Client: The target is a DUF4194 domain-containing protein from Microbacteriaceae: MSTIDAHDDAESEIAIDTDPDGDWGVDHAFGEARPGGLPDAARRVLAEILTKRFVVRPGQSNDSWWATLIAYRSELLDRLADLYFDLIIDEGERVVFKRRTDGEEAPKRLLKSERPLSRDASFLLIFLRGECAYTDGEDGPVTVTRTELEEFLRAYRHEGNGNAVGFENRVSTAIGLLLELKLLQQDRDADYLFTISPALPALVGIEEIARLDAIYRKGLVSAEGEDPVLPGEEEGGSSQW

The starting minibinder is: SLLDLFIALFSYYKRIKKKIKNGGGSSEYLKKEAEELKKIMERIADVIEERAKNSDDKDAKEEAKIIEELRKKLDKL

The two are predicted to dock like this:
């Protein structure tokens, strides 16, 4: 599962100078690469995939970023494989993300963008995926209300044997994370209404659910220490992804 | 917990099954997805029940009772 839109400054991003000495002016994307390296455009794509949970490039036929991704997908895949990642590209929804390869020998989490989502956010994603599946075959936007999200989270066991304190804060935090990741978009006029991103089904498929299941079976411990650090929130799902 | 994950997946599974019953245009794809999801849920339920057999923990026994009821509902879907 991946989660972040492009250039979220909450992550430590490196600013890349696009014009260091002017030799790119000859317009050679592939043939001008340094020996053994990628052209500058492909390096920028790689860097963004590494620093973000996912990248969505909706609907533009002239998107050079996406064109670069597709043109260099084999090389990008090779670089990511060296770091124990698979490269997942959904051309229909124009979503790309990395996923850690299965393997006992892979090192633990290497990047901040590999941090699992909080438990609450992860379960909301499962709920939202179900909402998307229900409307399958119809093109209208899929919407959900804050009340529906609250009721879903309330309907299964609260963290800590039902000693829920600050439930409303946890719901707001989980929704806020999904908004930050652009998996939900808040309605301009009704702040209780959200539109589910069309990219969500590509990000939360059966393969990703199976990985979540495997993490829960292996970990067996609370995921509280692995959530992204937010005010008043626990770190989520250390054994998830 | 595994029980929490099962419950979340159960909600998702119900949505898929309802869409299939309503004759959605993508019913073959949805049937495959439902089948795979059910396999995952059954494995989770098996783990929860096995833990209850191997433990005197009251919480583990209670989770197994909840899973038994949910399996009955699952089989009716």
């Amino acid at each position: 599962m991946s989660t972040i839109d492009a250039h979220d400054d909450a992550e430590s991003e490196i600013a890349i100078d696009t014009d260091p000495d002017g030799d790119w002016g000859v317009d050679h994307a592939f043939g001008e690469a340094r020996p053994g390296g990628l052209p500058d455009a492909a390096r920028r794509v790689l860097a963004e995939i590494l620093t973000k949970r996912f990248v969505v490039r909706p609907g533009q036929s002239n998107d050079s970023w996406w064109a670069t991704l597709i043109a260099y997908r084999s090389e990008l895949l090779d670089r990511l494989a060296d770091l124990y990642f698979d490269l997942i590209i959904d051309e229909g929804e124009r979503v790309v993300f990395k996923r850690r390869t299965d393997g006992e020998e892979a090192p633990k989490r290497l990047l901040k963008s590999e941090r699992p989502l909080s438990r609450d956010a992860s379960f909301l994603l499962i709920f939202l995926r179900g909402e998307c599946a229900y409307t399958d075959g119809e093109d209208g936007p899929v919407t959900v209300t804050r009340t529906e999200l609250e009721e879903f989270l309330r309907a299964y066991r609260h963290e800590g044997n039902g000693n829920a304190v600050g439930f409303e804060n946890r719901v707001s935090t989980a929704i806020g994370l999904l908004l930050e990741l652009k998996l939900l978009q808040q309605d301009r006029d009704a702040d209780y209404l959200f539109t589910i991103s069309p990219a969500l089904p590509a990000l939360v498929g059966i393969e990703e659910i199976a990985r979540l299941d495997a993490i829960y079976r292996k970990g067996l411990v609370s995921a509280e220490g692995e959530d992204p650090v937010l005010p008043g929130e626990e770190e989520g799902g250390s054994s998830q992804w | 917990s595994l029980l929490d994950l099962f419950i979340a997946l159960f909600s998702y599974y119900k949505r898929i099954k309802k869409k299939i019953k309503n004759g959605g245009g993508s019913s073959e794809y949805l049937k495959k997805e439902a089948e795979e999801l059910k396999k995952i849920m059954e494995r989770i339920a098996d783990v929860i029940e096995e833990r209850a057999k191997n433990s005197d923990d009251k919480d583990a026994k209670e989770e197994a009772k909840i899973i038994e009821e949910l399996r009955k509902k699952l089989d009716k879907l």

Consultant: All structures and binding effects here are model predictions, so experiments might show something different.

Client: The first mutant changes binder A to H at position 8 and R to K at position 43. What happens?

Consultant: Predicted binding is reduced, so the start remains the running best. Binder A8, in helix 1, touches target I126, while R43, in helix 2, lies near the like-charged target R217. The mutant cannot be placed reliably. Histidine may crowd its site, but neither change is tested alone.

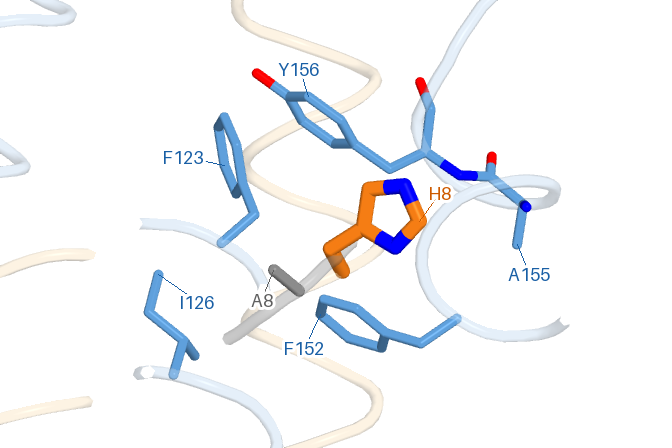
A to H at position 8 near target F123, I126, F152 and Y156, with the old side chain gray, the new one orange and target residues blue. These views use one predicted model apiece and draw its polar contacts as dashes; a bond that most other predictions lack is treated as absent in the text.

Client: What about L to R at position 9?

Consultant: That is expected to hurt. Binder L9 rests against target I126 and I209, and with arginine the binding arrangement becomes uncertain. A charge probably suits this greasy patch poorly.

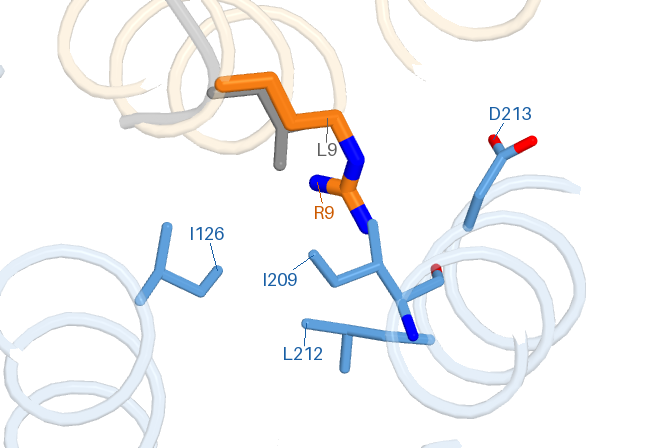
L to R at position 9, overlaid on the earlier pose, near target I126 and I209.

Client: And R to Y at position 43?

Consultant: It underperforms in silico. Removing the positive charge beside target R217 might seem useful, but no dependable complex emerges, leaving the cause unclear.

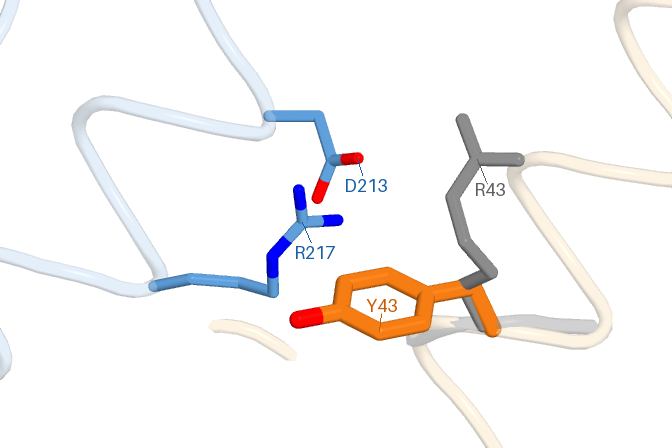
R to Y at position 43, overlaid on the earlier pose, near target D213 and R217.

Client: Suppose we combine L to Y at position 5, A to G at position 8, L to F at position 30 and L to V at position 37?

Consultant: This mutant is less likely to bind, by the model. Binder L5 originally nestles among target F123, L212, D213 and Y216, A8 meets I126, and L37 meets I206 and I209; L30 has no lasting target contact. The new placement is unreliable. Disturbed hydrophobic packing is plausible, but no single change can be blamed.

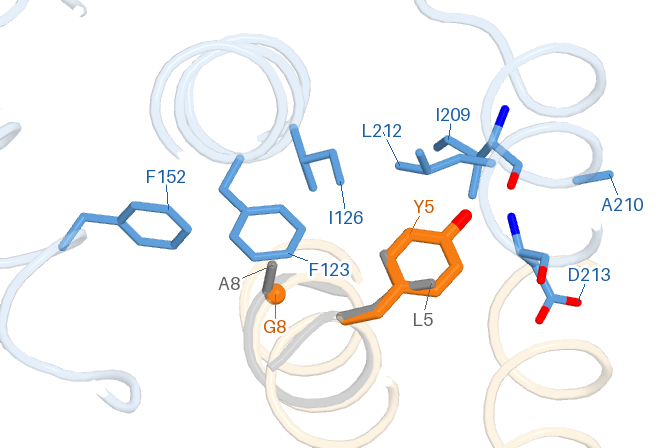
L to Y at position 5 and A to G at position 8, overlaid on the earlier pose, near target F123, I126 and L212.

Client: How does V to T at position 47 fare?

Consultant: Predicted binding is greatly improved, making this the running best. In helix 2, valine only grazes target R217, whereas the similarly sized threonine hydrogen-bonds to it. That bond may contribute, though it need not explain the whole gain. Binder L37 meanwhile loses touch with target I206.

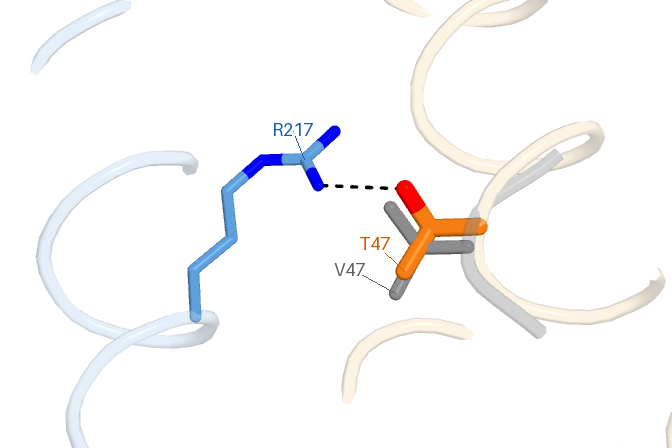
V to T at position 47 beside target R217.

Client: What of N to S at position 22 with I to S at position 44?

Consultant: The pair outperforms in silico and is carried forward. Position 22 gives up a faint contact with target Y134. Where isoleucine leaned on target D213, binder S44 hydrogen-bonds to it and touches R217, so a small polar residue may suit these charged neighbours. Credit is uncertain, since other contacts shift too: binder L37 and I40 reach target I206, and R43 loses a salt bridge to target D213.

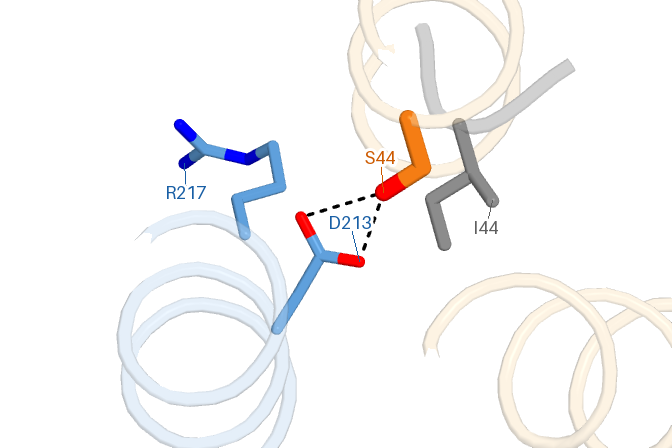
I to S at position 44 near target D213 and R217.

Client: Now take I to K at position 7, R to K at position 15, T to V at position 47 and E to Q at position 49.

Consultant: Predicted binding is essentially unchanged, and the running best stands. Binder position 7 still touches target Y156, position 15 keeps its salt bridge to E131, and position 49 stays off the interface. Threonine and valine at 47 both touch target R217 here, so the hydroxyl looks dispensable in this setting, unless other changes compensate.

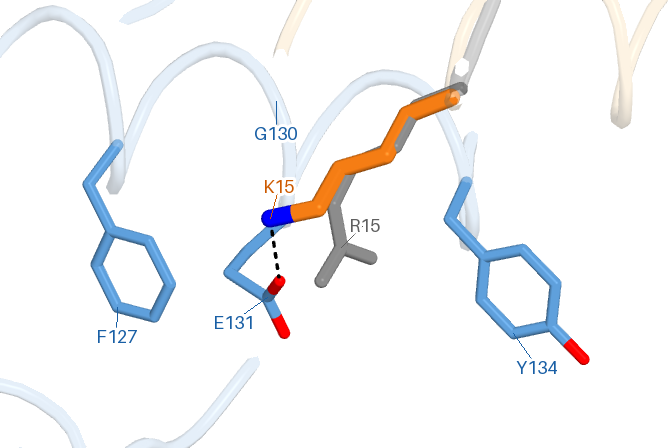
R to K at position 15 near target G130 and E131.

Client: What follows from L to M at position 2, L to K at position 5, Y to F at position 12 and K to A at position 19?

Consultant: The mutant is far less likely to bind, by the model, and has no trustworthy placement. Previously, binder L2 met target Y216 and R217, Y12 hydrogen-bonded to R129, and K19 to the D136 backbone. Phenylalanine and alanine cannot make those side-chain bonds, and K5 brings charge to a largely hydrophobic site. Their separate effects are unknown.

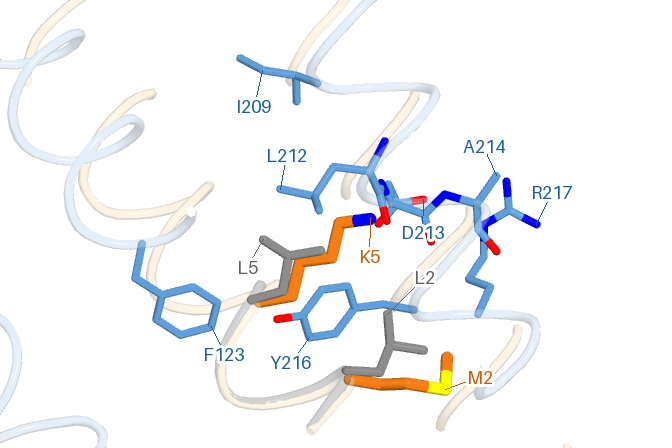
L to K at position 5 and L to M at position 2, overlaid on the earlier pose, near target F123, Y216 and R217.

Client: How about L to F at position 5 and E to D at position 33?

Consultant: Together they are expected to hurt. Binder F5 touches target I126 instead of F123, and binder A8 loses I126. In helix 2, the shorter D33 meets target I206 but lacks glutamate's salt bridge to R129. Either disturbance could matter.

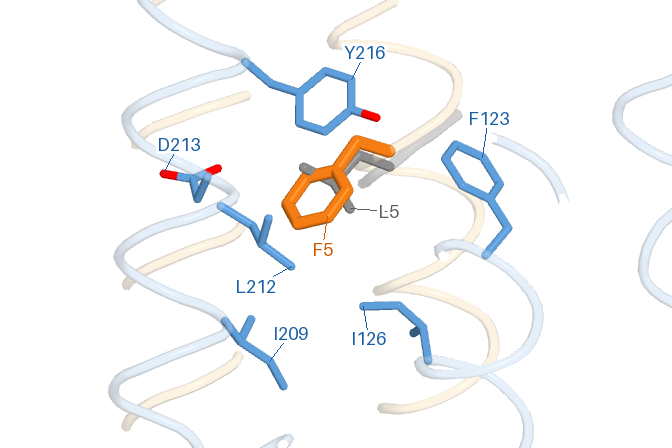
L to F at position 5 near target F123, I126, L212 and Y216.

Client: And K to L at position 19?

Consultant: Predicted binding holds about level, so lysine stays. Leucine keeps the contact with target Y134 but loses D136, suggesting that the backbone hydrogen bond there adds little.

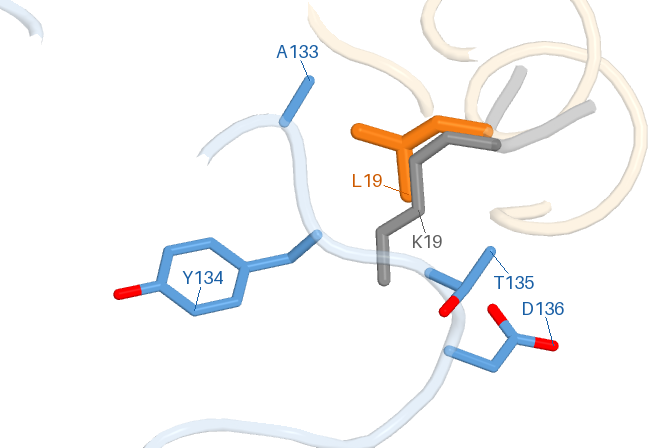
K to L at position 19 near target Y134 and D136.

Client: What about I to T at position 40 with S to H at position 44?

Consultant: That underperforms badly in silico. Binder I40 spans target I206, A210 and D213, while T40 retains only D213. Binder H44 still hydrogen-bonds to D213 but leaves R217. Binder L5 and L9 also lose target L212 and I209, respectively, so weakened hydrophobic packing is a likely cause.

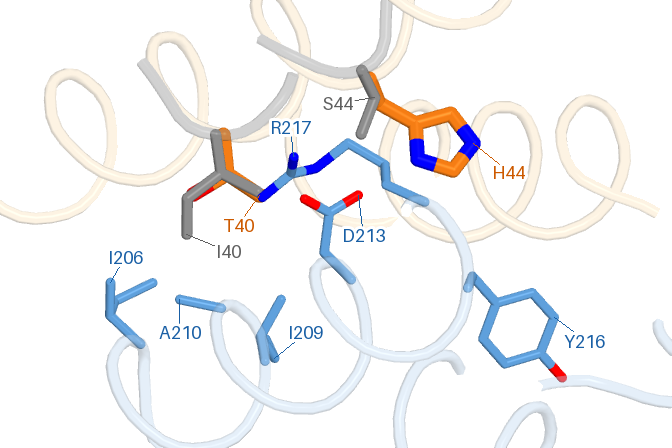
I to T at position 40 and S to H at position 44 near target I206, A210, D213 and R217.

Client: Consider A to V at position 8, R to K at position 15, K to D at position 18 and K to A at position 19.

Consultant: This mutant is more likely to bind, by the model, and becomes the running best. Binder V8 keeps alanine's contact with target I126 and adds F123, F152 and Y156. Binder K15 preserves the salt bridge to target E131, D18 still touches Y134, and A19 trades D136 for A133. Valine filling an aromatic hollow is a plausible explanation, though it is not tested alone.

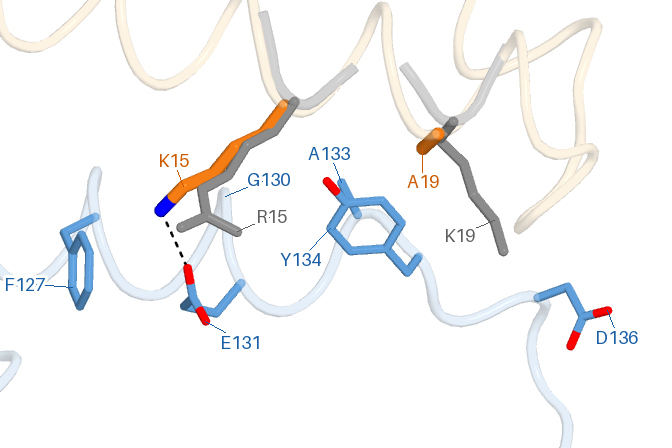
R to K at position 15 and K to A at position 19 near target E131, A133, Y134 and D136.

Client: What does L to E at position 37 do?

Consultant: Predicted binding is sharply reduced. Leucine sits against target I206, whereas glutamate merely brushes I206 and I209. These nonpolar side chains probably offer its charge nothing.

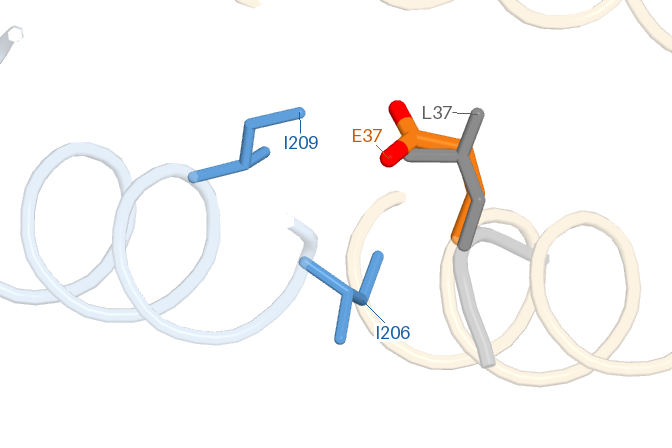
L to E at position 37 near target I206 and I209.

Client: And I to V at position 7?

Consultant: It performs about the same in silico and is not kept. Both residues touch target Y156, so the extra carbon seems unimportant.

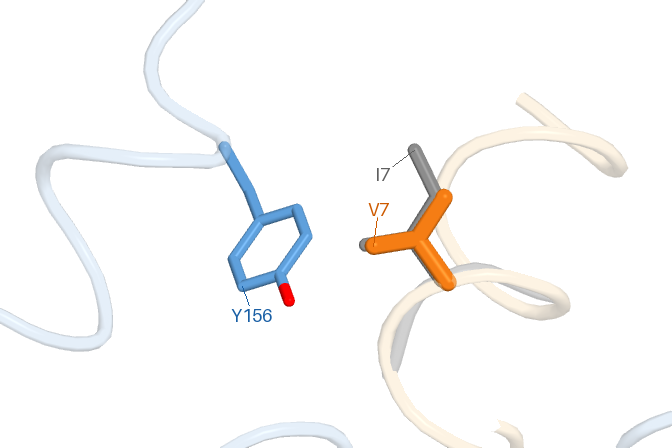
I to V at position 7 beside target Y156.

Client: What about I to Y at position 7 with L to W at position 9?

Consultant: They are expected to hurt considerably. Binder Y7 loses target Y156. W9 keeps target I126 and I209 and adds a hydrogen bond to D213, but binder L37 loses I206, and R43 and S44 lose R217. The bulky indole may displace helix 2, though either change could be responsible.

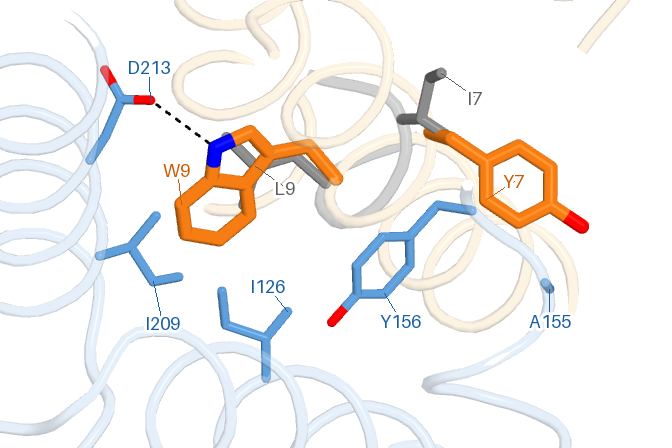
L to W at position 9 and I to Y at position 7 near target I126, Y156, I209 and D213.

Client: Which design is best overall?

Consultant: The mutant that introduces V8, with a confidently modelled interface and predicted binding far above the start. It also carries K15, D18, A19, S22, S44 and T47: SLLDLFIVLFSYYKKIKDAIKSGGGSSEYLKKEAEELKKIMERSADTIEERAKNSDDKDAKEEAKIIEELRKKLDKL

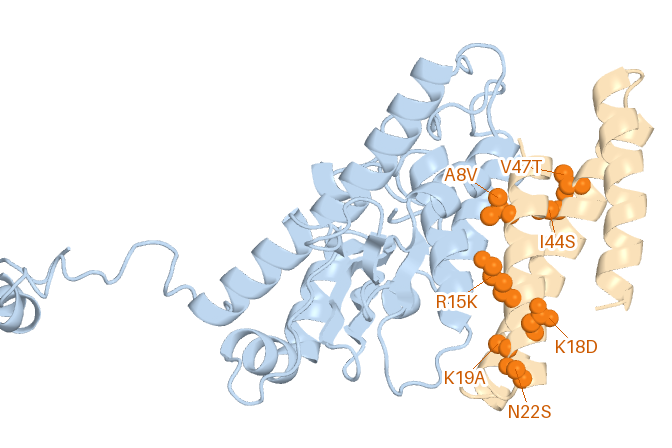
The final complex, with the target pale blue, the binder pale orange and side chains differing from the start as orange spheres.

Client: So what does this target want?

Consultant: The predictions favor moderately sized hydrophobic residues at the centre: binder L5, V8 and L9 against the target surface around F123, I126, F152 and I209, with L37 and I40 covering I206. Binder L2 and Y12 flank them, the tyrosine hydrogen-bonding to target R129.

At the edges, they favor a positive residue at position 15 for target E131, and small polar residues at 44 and 47 near target D213 and R217, though the case for T47 is mixed. Position 7 tolerates valine and position 19 leucine. They argue against charge at 9 or 37 and tyrosine at 43 and, less certainly because changes come together, against aromatic bulk at 5, 8 or 9 and a smaller polar residue at 40.